# Minibinder variants against an FeS-binding protein from Actinomycetota

Target sequence: MHAHVEGAHPVASIRVRLTFPEDLVREPIVHRLSTEHDVVCNIRRADVRDRTGWVILEISGDADHLVDVRRWLEDTGVRVDDLEPYLL

Starting binder sequence: DKVYSDTFYFAALIITIEKKGKDVKVTIKLGDKEVVFDFKGDKKLTSSDGTLSAEATILSISKDSVELKADIKYIVNGEPNDSEINFYRNWN

Backbone model:
């Protein structure tokens, strides 16, 4: 009997700056995040250079899943900095 | 003149920058929508395709480099989005 099992988790948002080292600046990491990891990404600002880049993302999805998504991002080698969300 | 081309993936946006001599072409795709900017001496161009609209600005250009800004307005999952993306490409 599974009467107390919740089928959904709260939807949450995090705002992060991702900084890409040279070997990742041309990799489609944000695209993979948005297509493979069941989140919605809103790109606020980005700056792409030859040997580095950064993007400010708002990532929305299931609250528990966002923890796994953050871990996935860090495992790719990007730098992840938490930003204060605008009154989320 | 050498032809330079780079493509960038920003979530659902696909942005291609092509350069041949002083000419720069920027293509922004979102699903089946597309805007194209052909810079042939121009510094700022605007274009739209339905709910996808953008303003692209050449900030600097040289023999083998370009710096530009794209200000993009679009809809994803029913939500309006504004993205400001700066590119500096140096193929030297």
């Amino acid at each position: 009997m599974h009467a107390h099992v919740e089928g959904a988790h709260p939807v949450a948002s995090i705002r992060v700056r991702l900084t890409f080292p040279e070997d990742l600046v041309r990799e489609p990491i944000v695209h993979r995040l948005s297509t493979e990891h069941d989140v919605v990404c809103n790109i606020r600002r980005a700056d792409v250079r030859d040997r580095t880049g950064w993007v400010i993302l708002e990532i929305s999805g299931d609250a528990d899943h966002l923890v796994d998504v953050r871990r996935w991002l860090e495992d790719t080698g990007v730098r992840v900095d938490d930003l204060e969300p605008y009154l989320l | 003149d050498k032809v330079y081309s780079d493509t960038f993936y920003f979530a659902a946006l696909i942005i291609t920058i092509e350069k041949k001599g002083k000419d720069v072409k920027v293509t922004i795709k979102l699903g089946d929508k597309e805007v194209v900017f052909d810079f042939k001496g121009d510094k700022k161009l605007t274009s739209s395709d339905g709910t996808l609209s953008a303003e692209a600005t050449i900030l600097s250009i040289s023999k083998d480099s370009v710096e530009l800004k794209a200000d993009i307005k679009y809809i994803v999952n029913g939500e309006p989005n504004d993205s400001e993306i700066n590119f500096y490409r140096n193929w030297n």

All structures and outcomes here were computed by prediction, not measured in an assay.

## 1. R89Q

For the binder carrying R89Q in strand 8, predicted association with the target was disfavored relative to the reference, the starting design. Binder Arg89 had formed a salt bridge with target Asp50 and a hydrogen bond to target Arg49's backbone, despite lying near the like-charged target Arg26. Glutamine hydrogen-bonded to Arg26 instead, apparently a poor exchange.

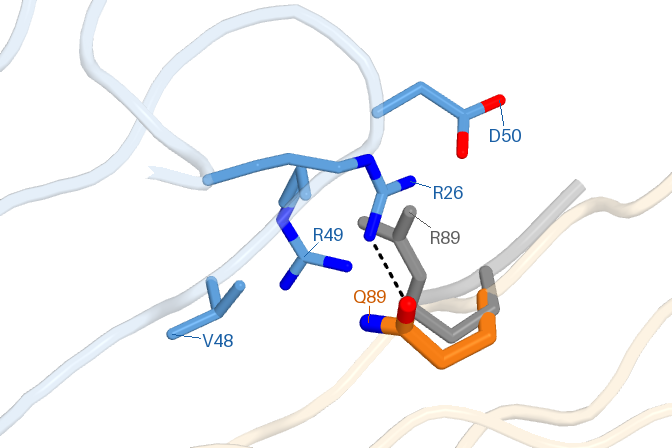
R89Q beside target Arg26, Val48, Arg49 and Asp50, with the old side chain gray, the new one orange and target residues blue. In every panel, a dashed line is a polar contact in that particular model; the text follows the consensus of the predictions, so the two can differ.

## 2. S83N and Y88H

The variant with S83N and Y88H, both in strand 8, was predicted to bind far less tightly than the reference. Binder Asn83 kept serine's hydrogen bond to target Ile43's backbone and added side-chain contact. Binder His88 retained backbone pairing with target Val48 and contact with Arg49, but lost tyrosine's packing on Asp50. The salt bridge from binder Glu67 to target Arg49 also disappeared. Neither mutation could be blamed individually.

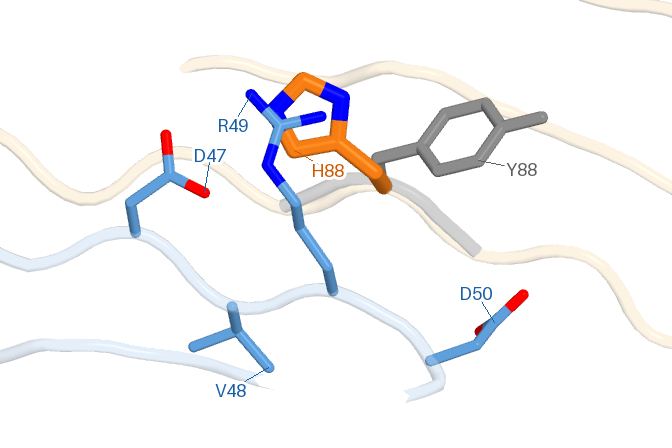
Y88H with target Asp47, Val48, Arg49 and Asp50.

## 3. E84I

The computed affinity with E84I roughly equaled that of the reference. Isoleucine preserved this strand 8 position's backbone hydrogen bonds to target Arg44 and Ala46 and rested against Arg45, while binder Asp6 lost its salt bridge to target Arg26. Backbone pairing needs no particular side chain, which may explain the tolerance.

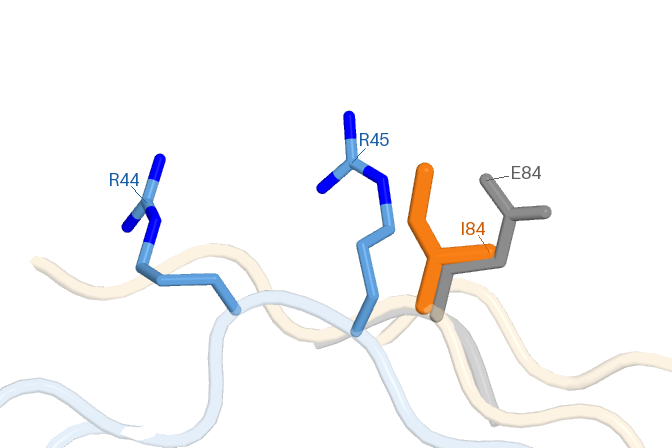
E84I next to target Arg44 and Arg45.

## 4. S83L

With S83L, modelled association was less favorable than for the reference. Leucine lay against target Ile43, Arg44 and Arg45 but could not replace serine's hydrogen bond to the Ile43 backbone. Covering a polar backbone group without offering it a partner probably outweighed the added packing.

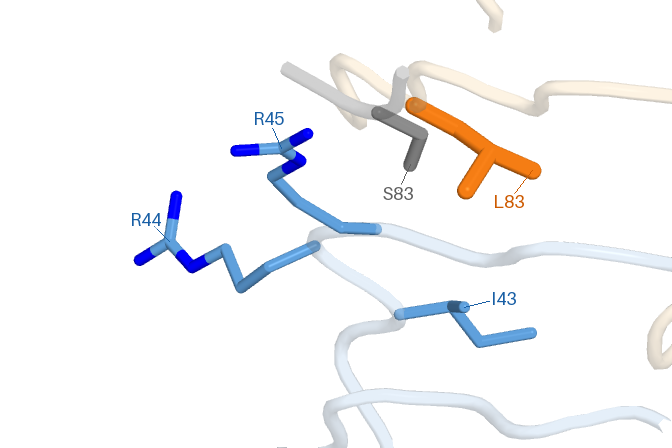
S83L alongside target Ile43, Arg44 and Arg45.

## 5. F10Y

Taken alone, F10Y in strand 1 was expected to bind much less tightly than the reference. Binder Phe10 had sat against target Ile43, Ala46 and Val48; tyrosine reached only Ile43 and Val48. This nonpolar patch may have had neither room nor a hydrogen-bonding partner for the added hydroxyl.

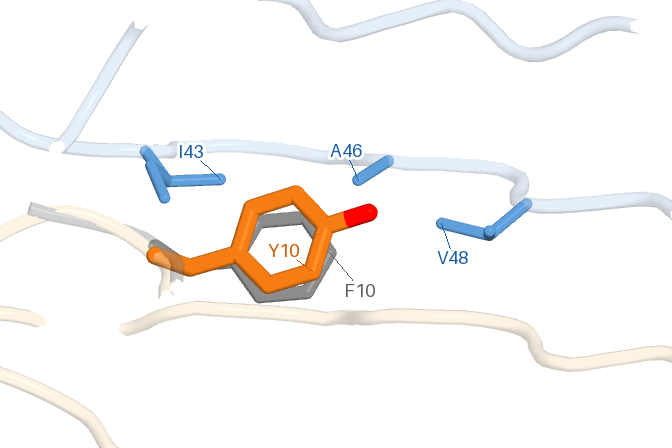
F10Y with target Ile43, Ala46 and Val48.

## 6. D82H

The predicted affinity conferred by D82H was about that of the reference. In strand 8, binder Asp82 had only grazed target Asn42, Ile43 and Arg44, and histidine merely brushed the latter two, so little seemed to depend on this side chain.

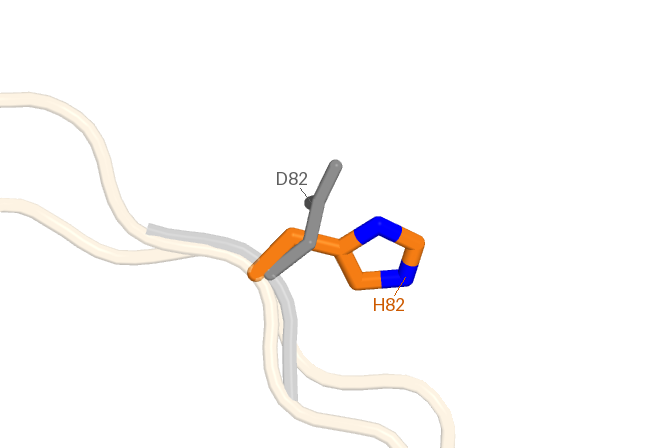
D82H, with no target residue near enough to draw.

## 7. Y9W and F10L

For the binder carrying Y9W and F10L in strand 1, predicted association was favored over the reference, and this variant replaced it. Binder Trp9 kept tyrosine's contact with target His31 but not with Pro28. Binder Leu10 gave up phenylalanine's packing and scarcely reached target Ile43, which binder Ala11 now contacted. A smaller residue 10 may have let the neighboring loop settle closer, but the contacts did not clearly explain the gain, and neither mutation was isolated.

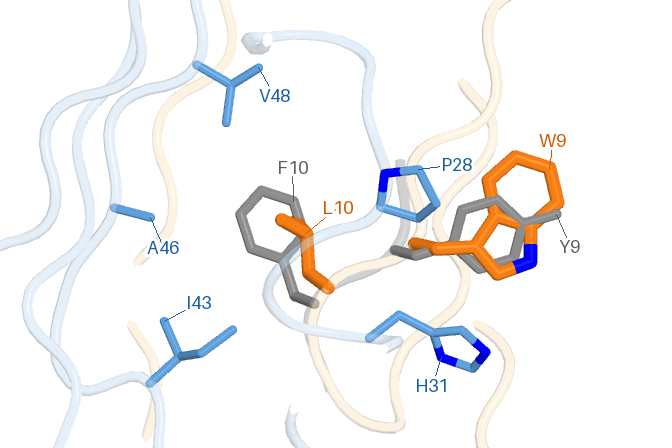
Y9W and F10L with target Pro28, His31, Ile43, Ala46 and Val48.

## 8. D82Y

The D82Y variant was modelled as binding about as tightly as the reference. Like aspartate, tyrosine only skimmed target Asn42, Ile43 and Arg44. Even a large ring found little to engage, suggesting that this side chain pointed mostly away from the target.

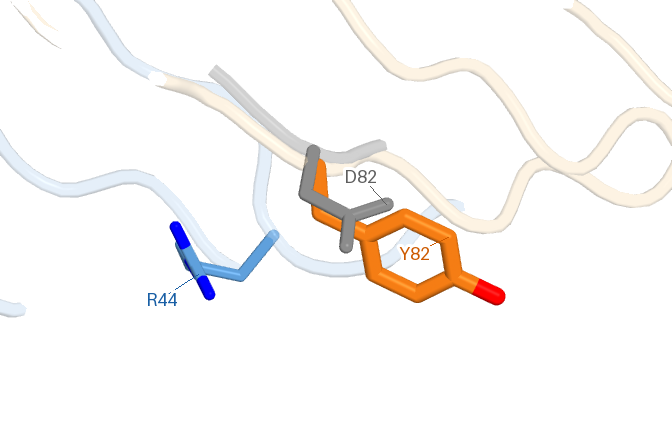
D82Y near target Arg44.

## 9. R89E

The computed affinity with R89E trailed that of the reference by a wide margin. Binder Arg89's salt bridge with target Asp50 vanished, and glutamate hardly touched that residue. The reversed charge was probably repelled by Asp50, and it gained no salt bridge with target Arg26.

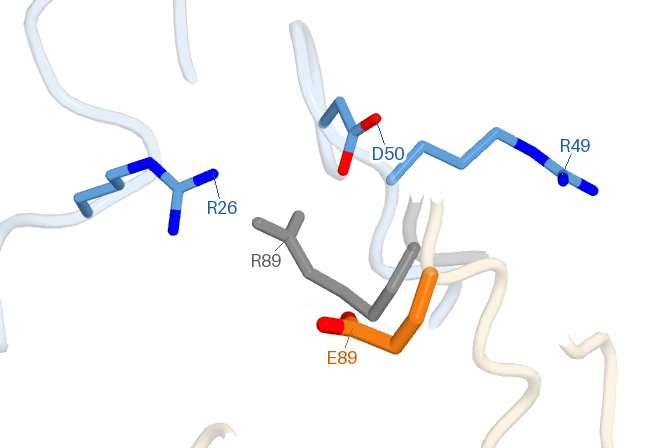
R89E with target Arg26, Arg49 and Asp50.

## 10. N81F

With N81F in strand 8, predicted association was more favorable than for the reference, and the mutation was carried forward. Binder Asn81 had hydrogen-bonded to and rested on target Asn42. Phenylalanine lost that bond but spanned both Asn42 and Val40, while binder Ser83 gained packing on target Ile43. Covering the nonpolar valine was plausibly worth more than a hydrogen bond that water could replace.

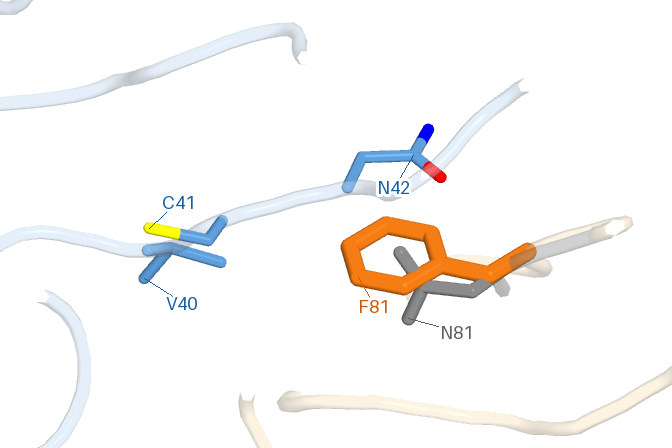
N81F beside target Val40, Cys41 and Asn42.

## 11. I85T

Taken alone, I85T in strand 8 was predicted to bind far less tightly than the reference. Threonine still met target Ala46, as isoleucine had. Binder Trp9 gained contact with target Pro28 and binder Leu10 with target Ile43, while binder Ser83 lost its Ile43 packing. These shifts hardly explained so large a drop; a smaller, polar side chain may have suited the nonpolar surroundings poorly.

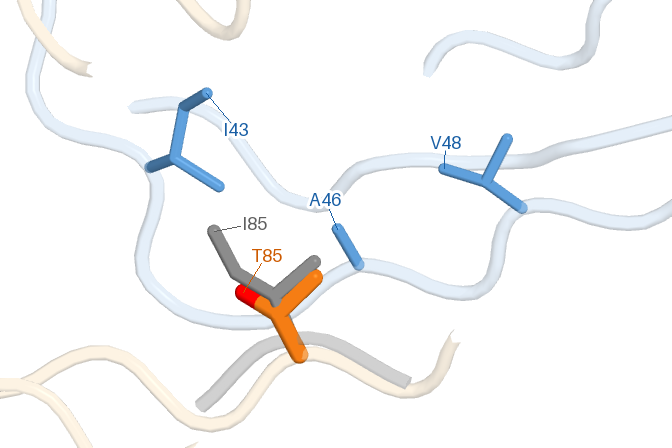
I85T with target Ile43, Ala46 and Val48.

## 12. S83M

The modelled affinity conferred by S83M fell far below that of the reference. Methionine touched target Ile43 but, like leucine, lacked serine's hydrogen bond to its backbone. Binder Leu10 gained contact with target Ile43 and Ala46, while binder Phe81 came away from target Val40. The longer side chain may have disturbed the neighboring fit.

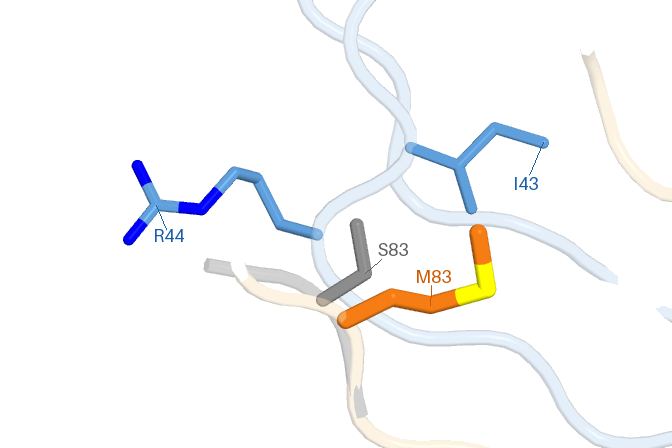
S83M next to target Ile43 and Arg44.

## 13. F87L

For the binder carrying F87L in strand 8, computed association was favored over the reference, making this the new reference. Leucine packed against target Val48, as phenylalanine had. Binder Trp9 gained contact with target Pro28 and binder Arg89 with target Arg26, though binder Ser83 lost its packing on target Ile43. The compact, branched side chain perhaps allowed a closer approach to the target's Arg26–Pro28 loop.

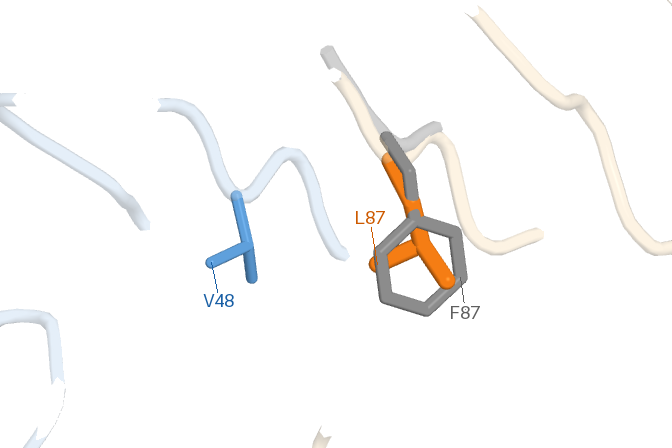
F87L with target Val48.

## 14. D82Q

The D82Q variant was expected to bind about as tightly as the reference. Glutamine stayed at the fringe of target Asn42, Ile43 and Arg44, like aspartate, and binder Leu10 picked up contact with target Ile43. Position 82 again seemed indifferent to charge and size.

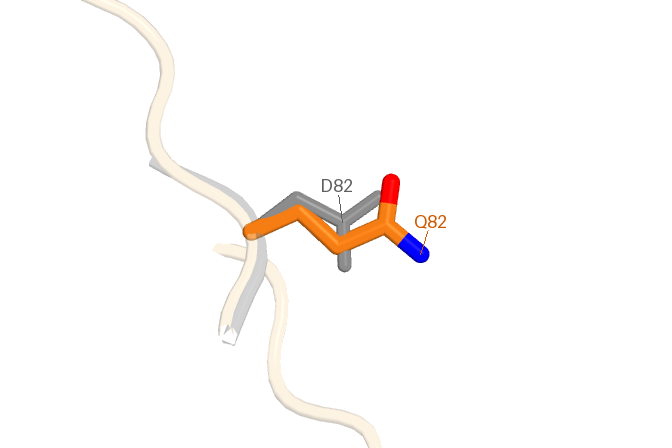
D82Q, with no target residue within drawing range.

## 15. R89H

The predicted affinity with R89H trailed that of the reference. Histidine hydrogen-bonded to target Arg26 and Asp50, replacing arginine's packing on the former and salt bridge to the latter. Being mostly neutral, it relieved the like-charge pairing with Arg26, but the ionic bond apparently mattered more.

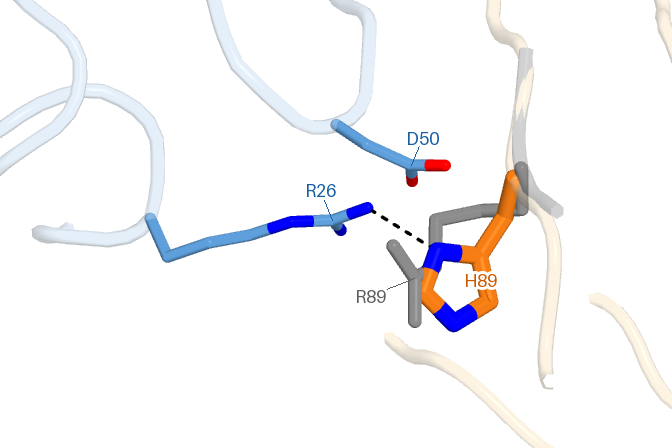
R89H with target Arg26 and Asp50.

## 16. D6S and R89H

With D6S in strand 1 and R89H together, modelled association was disfavored relative to the reference. Binder Ser6 made a hydrogen bond to target Arg26 where aspartate had made a salt bridge, and binder His89 did likewise with target Asp50 in place of arginine. R89H alone had also fared worse, so the cost of D6S, if any, remained unclear.

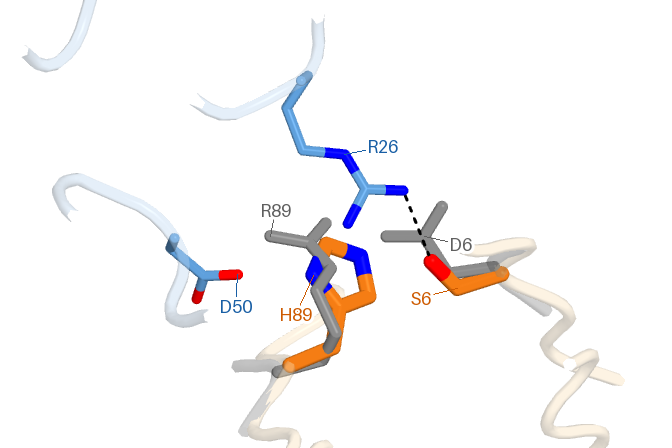
D6S and R89H beside target Arg26 and Asp50.

## 17. L87M

Taken alone, L87M was predicted to bind about as tightly as the reference. Methionine made only glancing contact with target Val48, which leucine had packed against. Avoiding a bulky ring here may therefore have mattered more than close contact with the valine.

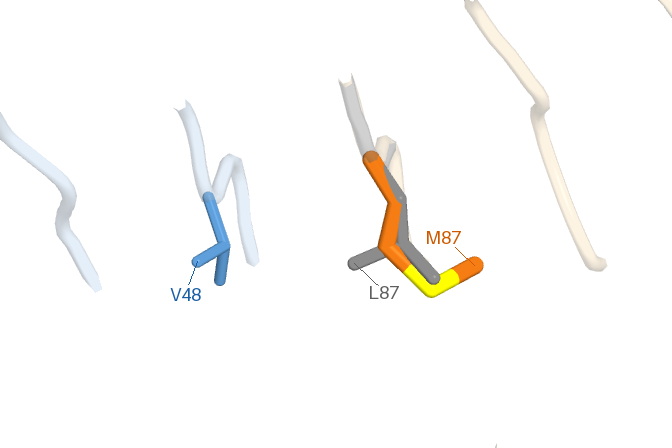
L87M near target Val48.

## 18. A11P

The computed affinity conferred by A11P, in the loop after strand 1, lay far below that of the reference. Proline kept alanine's backbone hydrogen bond to target His31 and its contact with Ile43, and also reached Val30 and Cys41. Binder Leu10 gained packing on target Ile43. The contacts did not explain the loss; the rigid ring may have strained the loop or crowded the site.

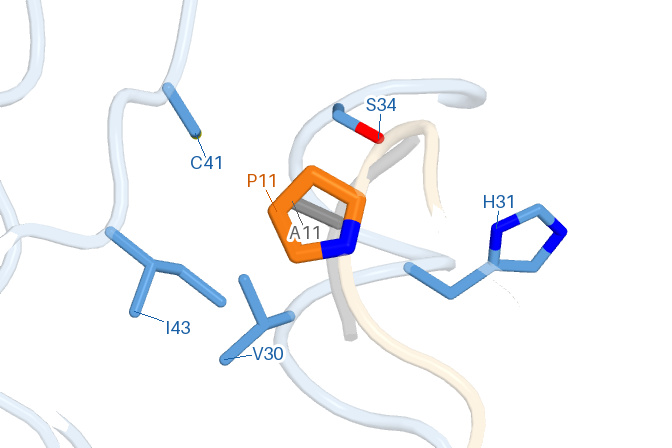
A11P among target Val30, His31, Ser34, Cys41 and Ile43.

## 19. A12R and E84L

For the binder carrying A12R and E84L, predicted association was on par with the reference. Binder Ala12, in the loop, had barely reached target Ser34; arginine hydrogen-bonded to its backbone and lay against Ser34 and Thr35. Binder Leu84 kept the backbone pairing with target Arg44 and Ala46, but exchanged the salt bridge that glutamate now made with Arg45 for packing. The two effects could have been small or could have cancelled.

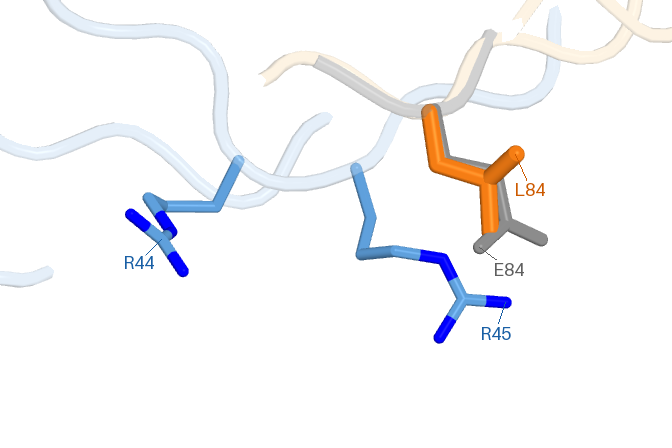
E84L with target Arg44 and Arg45.

## Best design and what the target favored

The best design was variant 13, carrying Y9W, F10L, N81F and F87L. It had a confidently modelled interface and was predicted to bind far better than the start.

Final binder sequence: DKVYSDTFWLAALIITIEKKGKDVKVTIKLGDKEVVFDFKGDKKLTSSDGTLSAEATILSISKDSVELKADIKYIVNGEPFDSEINLYRNWN

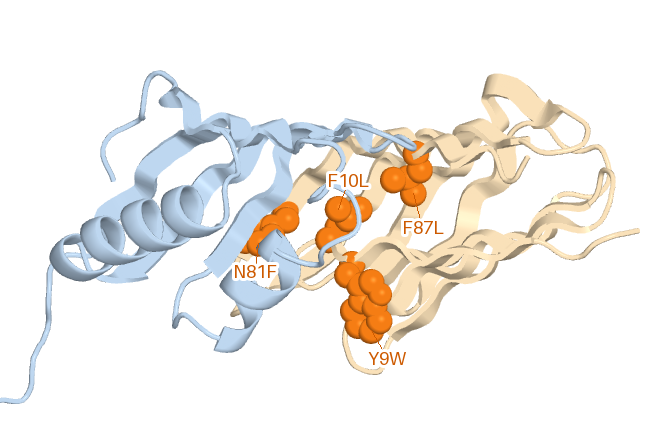
The final complex, with the target pale blue, the binder pale orange and side chains differing from the start shown as orange spheres.

The predictions favored a binder strand that paired through the backbone of positions 84, 86 and 88 with target Arg44, Ala46 and Val48. Along it they preferred phenylalanine at 81 over target Val40, a small hydrogen-bonding serine at 83, nonpolar isoleucine at 85, and leucine or methionine at 87. Arginine at 89, paired with target Asp50, beat every replacement tried.

Beside this strand, binder Trp9 and Leu10 were favored as a pair, with Ala11 against target His31 and Ile43. Binder Asp6 and Glu67 formed salt bridges with target Arg26 and Arg49, though their separate value was not established. Positions 82 and 84 tolerated varied side chains.

The predictions argued against tyrosine at 10, proline at 11, long nonpolar residues at 83, threonine at 85, S83N combined with Y88H, and loss or especially reversal of the positive charge at 89.